The target is a BC1872 family protein from Priestia.

Target sequence: MENKEIDRLIIDKVLELPYHETEWFGYWVVLKEGQLSTLFSPSSNIQDAWIVLEKFKEKDFLYTVQNQVGGNYEVSLTDWGGMCSTFRGVNESLPLAICQASLKAKGIEIN

Starting binder sequence: SAAKKAVINQILAQLEKEGKEVAKVAAKAGKSEESQENFIRKMKEASKKLIKELTGEEASKEVEEEIDRILDEIIEEEFIAAAN

The predicted pose of the binder on its target:
């Protein structure tokens, strides 16, 4: 799955925020009134990926970020306020590991 | 350089075309002066960054003034005149 499609799915299915895709300026996302984000790319930008984690924290998820032998990152999301399910993303890219865990929490696999 | 000017003109054309669509999305979240100022600031910042990335040079004052004209027109159309 291409990073741009991952970014679209994160904005649309995980964040559920108003957005517009532009050819030259990337994804524009309205984070809230008066806070517009441009070139939003959580699959490749750690600051944008962190916004995704913060949304889960607001929904009473617990998260962990840890490194593994061999250079991968593991991100876990646990729905403490619900079924106590844990969703994991593993990737050498921390932004991608965050996106994988986040999409899995919404029932979307990015093999 | 003529090649850099052509790239800048393409960026400005895309700003005018796509900026209206971004403005529609932003305006649905709020049409206050704060929202308008945030939109202008973010679109100008993105335009200047893209110019620097694609040409290797900072946007000239003339180019920045053209960005301002484009964004002011978009604000008038999507935040002000769009009110029924």
């Amino acid at each position: 799955m291409e990073n741009k499609e991952i970014d679209r799915l994160i904005i649309d299915k995980v964040l559920e925020l108003p957005y517009h895709e532009t050819e030259w300026f990337g994804y524009w996302v309205v984070l809230k009134e008066g806070q517009l984000s441009t070139l939003f790319s959580p699959s490749s930008n750690i600051q944008d990926a962190w916004i995704v984690l913060e949304k889960f924290k607001e929904k009473d998820f617990l998260y962990t970020v840890q490194n593994q032998v061999g250079g991968n990152y593991e991100v876990s999301l646990t729905d403490w306020g619900g079924m106590c399910s844990t969703f994991r993303g593993v990737n050498e890219s921390l932004p991608l590991a965050i996106c994988q865990a986040s999409l899995k929490a919404k029932g979307i696999e990015i093999n | 350089s003529a090649a850099k000017k052509a790239v800048i003109n393409q960026i400005l054309a895309q700003l005018e075309k796509e900026g209206k669509e971004v403005a529609k999305v932003a305006a649905k979240a709020g049409k206050s002066e704060e929202s308008q100022e945030n939109f202008i600031r973010k679109m100008k910042e993105a335009s200047k960054k893209l110019i620097k990335e694609l040409t290797g040079e900072e946007a000239s004052k003339e180019v920045e003034e053209e960005i301002d004209r484009i964004l002011d027109e978009i604000i008038e159309e999507e935040f002000i005149a769009a009110a029924n």

All structures and binding outcomes here are computed predictions, and none comes from a measurement.

## Round 1

Do the binder replacements Glu21Gln and Ala46Pro help, hurt or make no difference? They hurt predicted binding badly, so the starting design stays.

Binder Glu21 rests against target His20, and binder Ala46 against target Phe25 and Trp28. The variant cannot be placed reliably, perhaps because proline disrupts the binder's second helix.

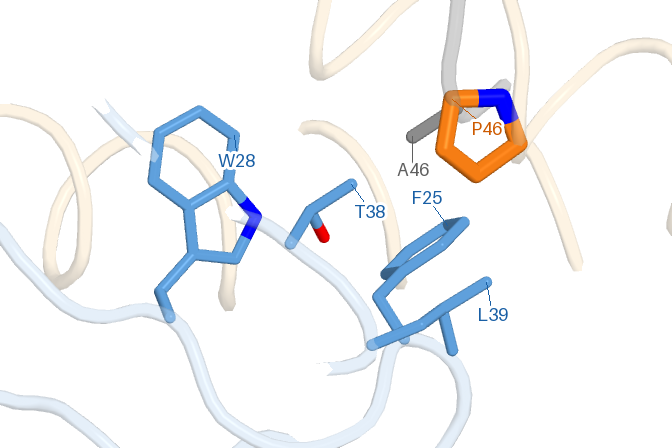
Ala46Pro, with the old side chain gray, the new one orange, and target Phe25, Trp28, Thr38 and Leu39 blue. Each close-up shows one of several predicted models, with close polar atoms joined by dashes; the text follows the consensus of the predictions, so the two can differ.

## Round 2

Is the version with Val25Met and Ala29Arg a better binder than the starting design? No, it is predicted to be poorer and is dropped.

In the first helix, binder Val25 meets target Pro18 and Tyr19, while binder Ala29 grazes target Val30 and Glu33. Longer side chains may crowd this edge, though their contacts are uncertain.

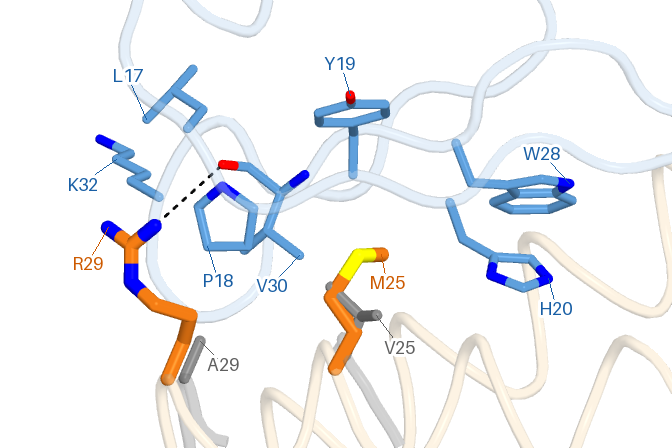
Val25Met and Ala29Arg, with target residues including Pro18, Tyr19 and Val30.

## Round 3

Do Glu34Ala and Ala46Lys give the target a stronger partner? Yes, a far stronger one is predicted, and it becomes the best design so far.

Both sit in the binder's second helix. Glu34 has no lasting contact, whereas Ala34 brushes target Leu36. Binder Lys46 keeps alanine's contact with target Phe25 and exchanges target Trp28 for Leu39. Elsewhere, binder Glu18 loses its hydrogen bond to target His20 and gains one to the backbone of target Glu23, despite their like charges. Binder Val22 and Lys42 let go of target His20 and Leu36, respectively.

Lysine's long hydrocarbon stem plausibly suits its greasy neighbors, but neither replacement can be credited alone.

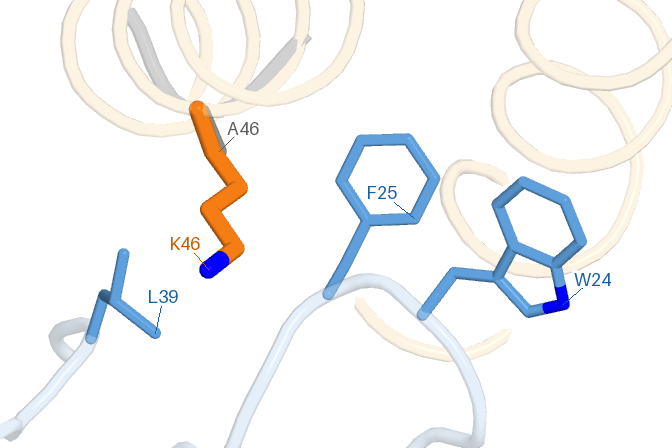
Ala46Lys with target Trp24, Phe25 and Leu39, the old binder overlaid on the new pose.

## Round 4

How do Ser35Tyr and Ser47Val alter the interaction? The modelled interaction is greatly diminished relative to the best design so far.

In the second helix, light touches become fuller contacts: binder Tyr35 with target Leu36, and binder Val47 with target Phe25. However, binder Glu18 loses its contact with target Trp24 and its hydrogen bond to the target Phe25 backbone. The added bulk may displace more valuable interactions.

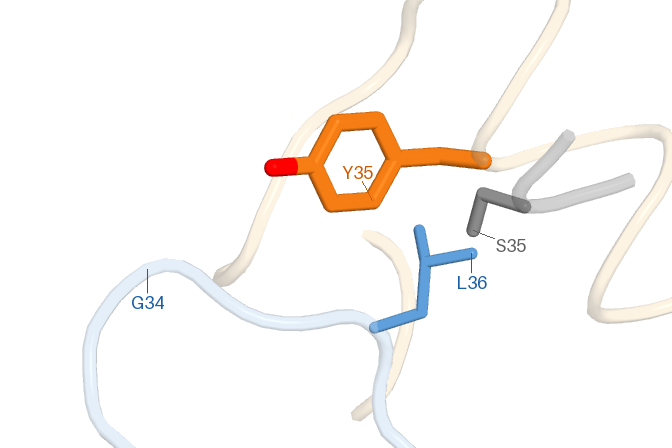
Ser35Tyr with target Gly34 and Leu36.

## Round 5

Are Lys46Leu and Leu50Val helpful, harmful or neutral? They are very harmful to predicted binding.

Binder Lys46 lies against target Phe25 and Leu39, and binder Leu50, a helical turn away, against target Trp24 and Phe25. No dependable arrangement emerges for the variant. Both new side chains are hydrophobic but shorter, so lost reach may matter.

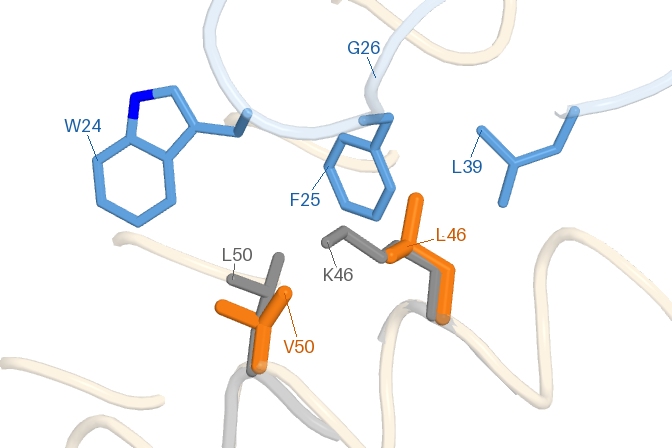
Lys46Leu and Leu50Val overlaid on the earlier pose, with target Trp24, Phe25, Gly26 and Leu39.

## Round 6

Do Glu18Asp and Lys46Glu make a better binder than the best design so far? No, a much poorer one is predicted.

From the first helix, binder Glu18 lies along target Thr22 to Phe25 and hydrogen bonds to the backbone of target Glu23, Trp24 and Phe25. Aspartate, one carbon shorter, may not reach. Binder Glu46 could also bring charge too near target Phe25 and Leu39, although the new contacts are unresolved.

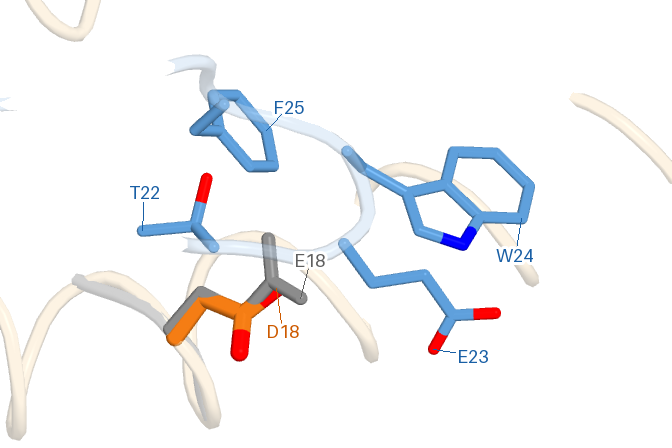
Glu18Asp overlaid on the earlier pose, with target Thr22, Glu23, Trp24 and Phe25.

## Round 7

Does the target get a stronger partner with Lys20Arg and Ser35Gln? Yes, it is predicted to. Both join Ala34 and Lys46 in the best design so far.

Binder position 20, in the first helix, has no consistent target contact with either side chain. Where binder Ser35 only skims target Leu36, Gln35 settles against target Leu36 and Ser37 and hydrogen bonds to the latter's backbone. Binder Ala34 also engages target Leu36 more fully. Glutamine's longer reach and amide tip are the likelier explanation, though it is not tested alone.

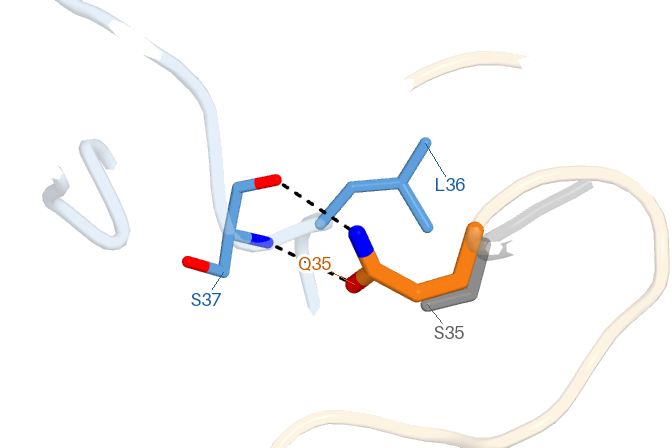
Ser35Gln with target Leu36 and Ser37.

## Round 8

What do Lys49Glu and Glu73Arg do to the interaction? They leave predicted binding about the same and are not kept.

Binder Lys49, in the second helix, makes a hydrogen bond to target Ser44 that Glu49 lacks. Binder position 73, in the third helix, has no regular target contact before or after. That hydrogen bond therefore seems dispensable, unless the two charge reversals offset each other.

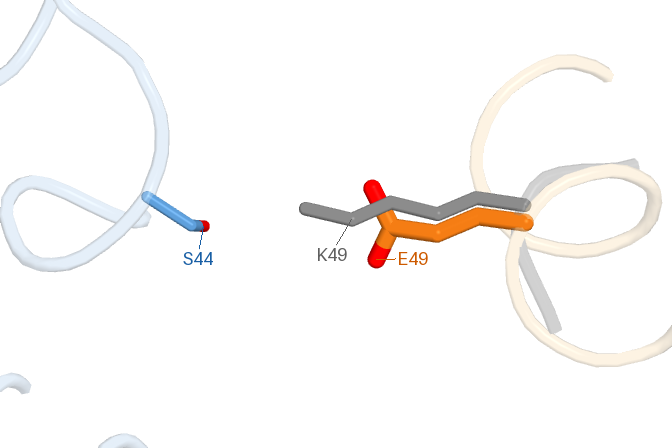
Lys49Glu with target Ser44.

## Round 9

Does pairing Ala34Val with Lys46Leu help, hurt or change nothing? It hurts computed binding severely.

Binder Ala34 sits against target Leu36, where branched valine may fit poorly, and valine also favors helices less. Binder Leu46 again removes the lysine that spans target Phe25 and Leu39. With the variant's placement uncertain, either could be responsible.

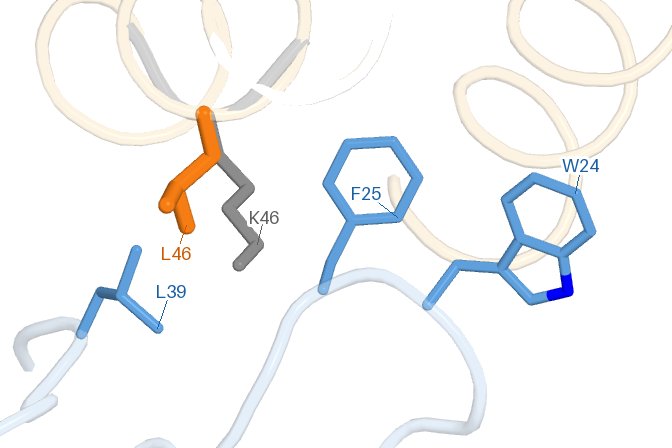
Lys46Leu overlaid on the earlier pose, with target Trp24, Phe25 and Leu39.

## Round 10

Is the binder better with Gln10Asn and Glu18Met? No, it is expected to bind far more poorly.

Binder Gln10, in the first helix, touches target Trp24, and asparagine has less reach. Methionine roughly matches binder Glu18 in length but cannot reproduce its hydrogen bonds to the target backbone, which may explain why no convincing complex appears.

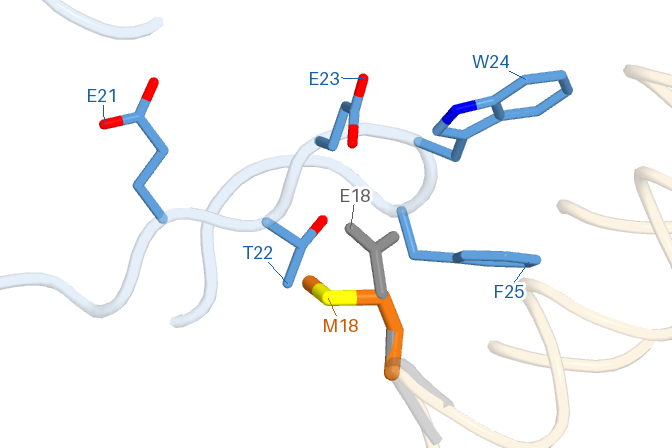
Glu18Met overlaid on the earlier pose, with target Glu21 through Phe25.

## Round 11

Do Ser47Met and Leu50Lys offer the target a stronger partner? No, the prediction is a far weaker one.

Binder Ser47 just reaches target Phe25, while binder Leu50 leans on target Trp24 and Phe25. The new geometry is unclear, but lysine may bury a charge where leucine suits the rings, and methionine may need more room than serine leaves.

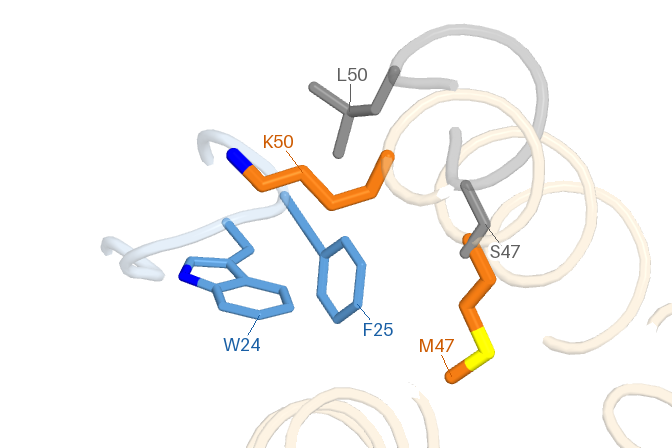
Leu50Lys and Ser47Met with target Trp24 and Phe25.

## Round 12

How does the interaction respond to Glu18His and Met43Tyr? Its predicted strength falls sharply.

Binder Met43, in the second helix, nestles against target Phe25 and Trp28, where a rigid tyrosine may adapt less well. Histidine probably cannot copy the way binder Glu18 holds the target backbone. There is no trustworthy structure to separate these possibilities.

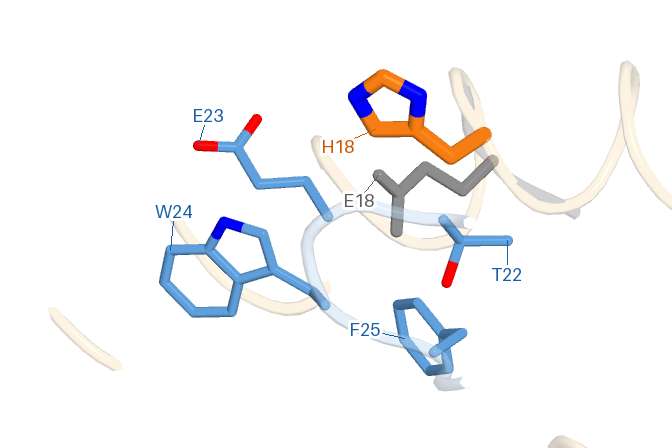
Glu18His overlaid on the earlier pose, with target Thr22 through Phe25.

## Round 13

Are Asn38Ser and Lys46Leu a gain, a loss or neither? They are a large loss in modelled binding.

Binder Asn38, in the second helix, contacts target Leu36 and hydrogen bonds to target Thr38 and the target Ser37 backbone. Serine may be too short for this, though its contacts cannot be established. Every variant with binder Leu46 has fared much worse, which casts suspicion on leucine without isolating it.

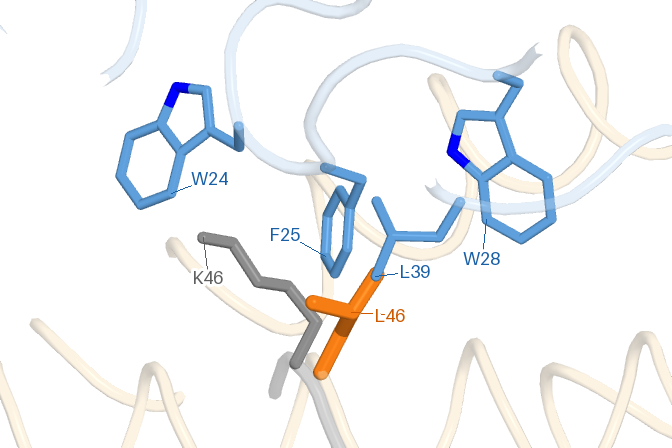
Lys46Leu with target Trp24, Phe25, Trp28 and Leu39.

## Round 14

Does the version with Gln35Val and Ser47Phe outdo the best design so far? No, it is computed to be a much poorer binder.

Valine lacks the amide with which binder Gln35 can hydrogen bond to the target Ser37 backbone. Phenylalanine at binder position 47 may collide with target Phe25, which serine only brushes. Both ideas are inferences, since the variant has no reliable placement.

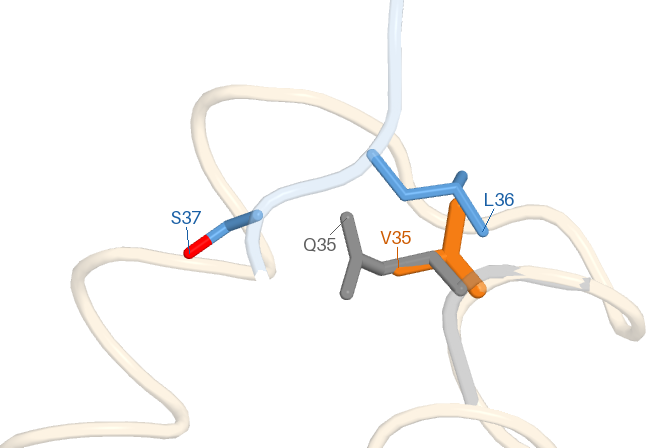
Gln35Val overlaid on the earlier pose, with target Leu36 and Ser37.

## Round 15

Would Gln14Lys and Gln35Met make a stronger partner for the target? No, a much weaker one is expected.

In the first helix, binder Lys14 keeps glutamine's contact with target Trp24 and adds a salt bridge to target Glu23. Binder Met35 touches the target's own Gln35 and Leu36 but loses the hydrogen bond to the target Ser37 backbone. Binder Asn38 loses its bond to that backbone too, and binder Ala34 and Asn38 both slip off target Leu36. The salt bridge apparently cannot make up for these losses.

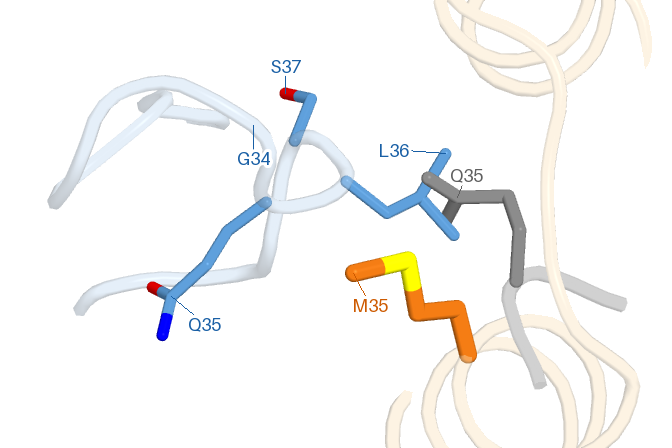
Binder Gln35Met with target Gly34, Gln35, Leu36 and Ser37.

## Round 16

What effect do Ile11Lys and Leu15Val have on the interaction? It is predicted to weaken greatly.

In the first helix, binder Ile11 meets target Trp24 and binder Leu15 meets target Phe25. Adding charge at one site and shortening the other probably spoils this hydrophobic surface, although where the variant sits is uncertain.

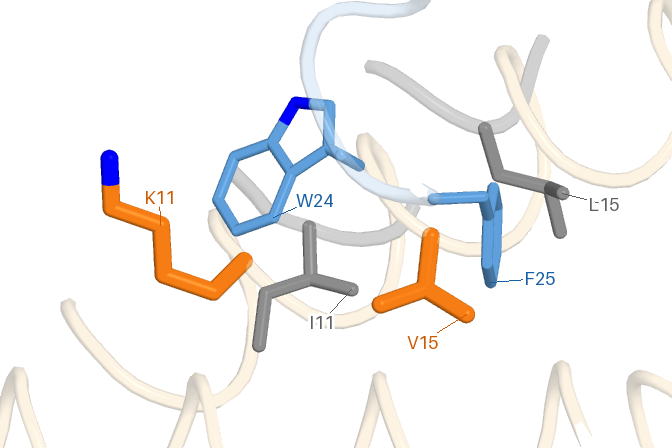
Ile11Lys and Leu15Val with target Trp24 and Phe25.

## Round 17

Do Glu18Asn and Leu50Val help, hurt or leave things level? They hurt predicted binding greatly.

Asparagine is shorter than binder Glu18 and uncharged, so it may miss the hydrogen bonds to the target backbone. Valine may cover target Trp24 and Phe25 less well than binder Leu50 does. The modelled complex is too uncertain to confirm either idea.

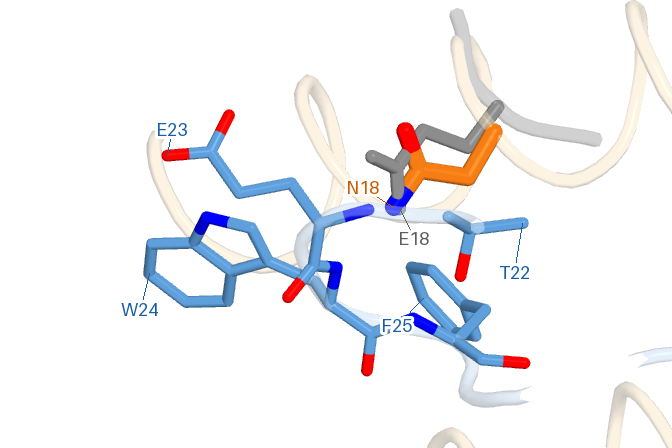
Glu18Asn overlaid on the earlier pose, with target Thr22 through Phe25.

## The overall best design

The design from round 7, carrying Lys20Arg, Glu34Ala, Ser35Gln and Ala46Lys, is the overall best. It is predicted to bind far better than the start, and its interface is modelled with confidence.

Final binder sequence: SAAKKAVINQILAQLEKEGREVAKVAAKAGKSEAQQENFIRKMKEKSKKLIKELTGEEASKEVEEEIDRILDEIIEEEFIAAAN

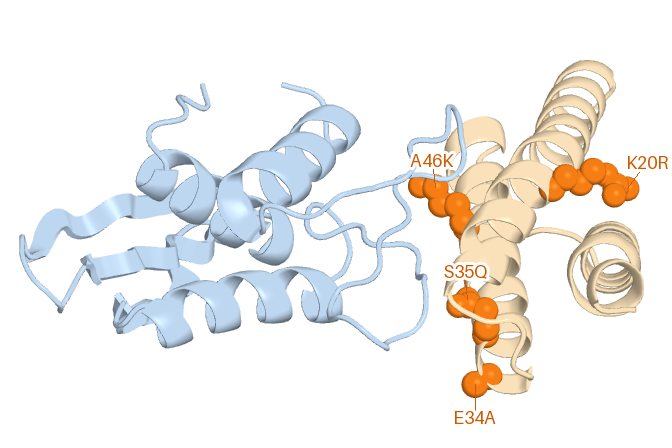
The whole final complex, with the target pale blue, the binder pale orange and side chains that differ from the start as orange spheres.

## What this target wants

The predictions favor a binder whose first two helices offer nonpolar surface to the target's aromatic loop residues. Target Trp24 is met by binder Gln10, Ile11, Gln14 and Leu50; target Phe25 by binder Leu15, Met43, Lys46 and Leu50; and target Trp28 by binder Val22, Phe39, Lys42 and Met43. At binder position 46 they favor lysine, which also reaches target Leu39.

They also favor polar side chains that reach the target's backbone: glutamate at binder position 18 for target Glu23 to Phe25, and glutamine at 35 with asparagine at 38 for target Ser37. Small residues appear to suit binder positions 34 and 47, while 49 and 73 seem tolerant.

Because replacements come in pairs, advice on single positions remains an inference. In the binder, the predictions argue against replacing Glu18, putting proline, leucine or glutamate at 46, enlarging Ser47, trading Gln35 for a hydrophobic residue, or shortening or charging the hydrophobic side chains around target Trp24 and Phe25.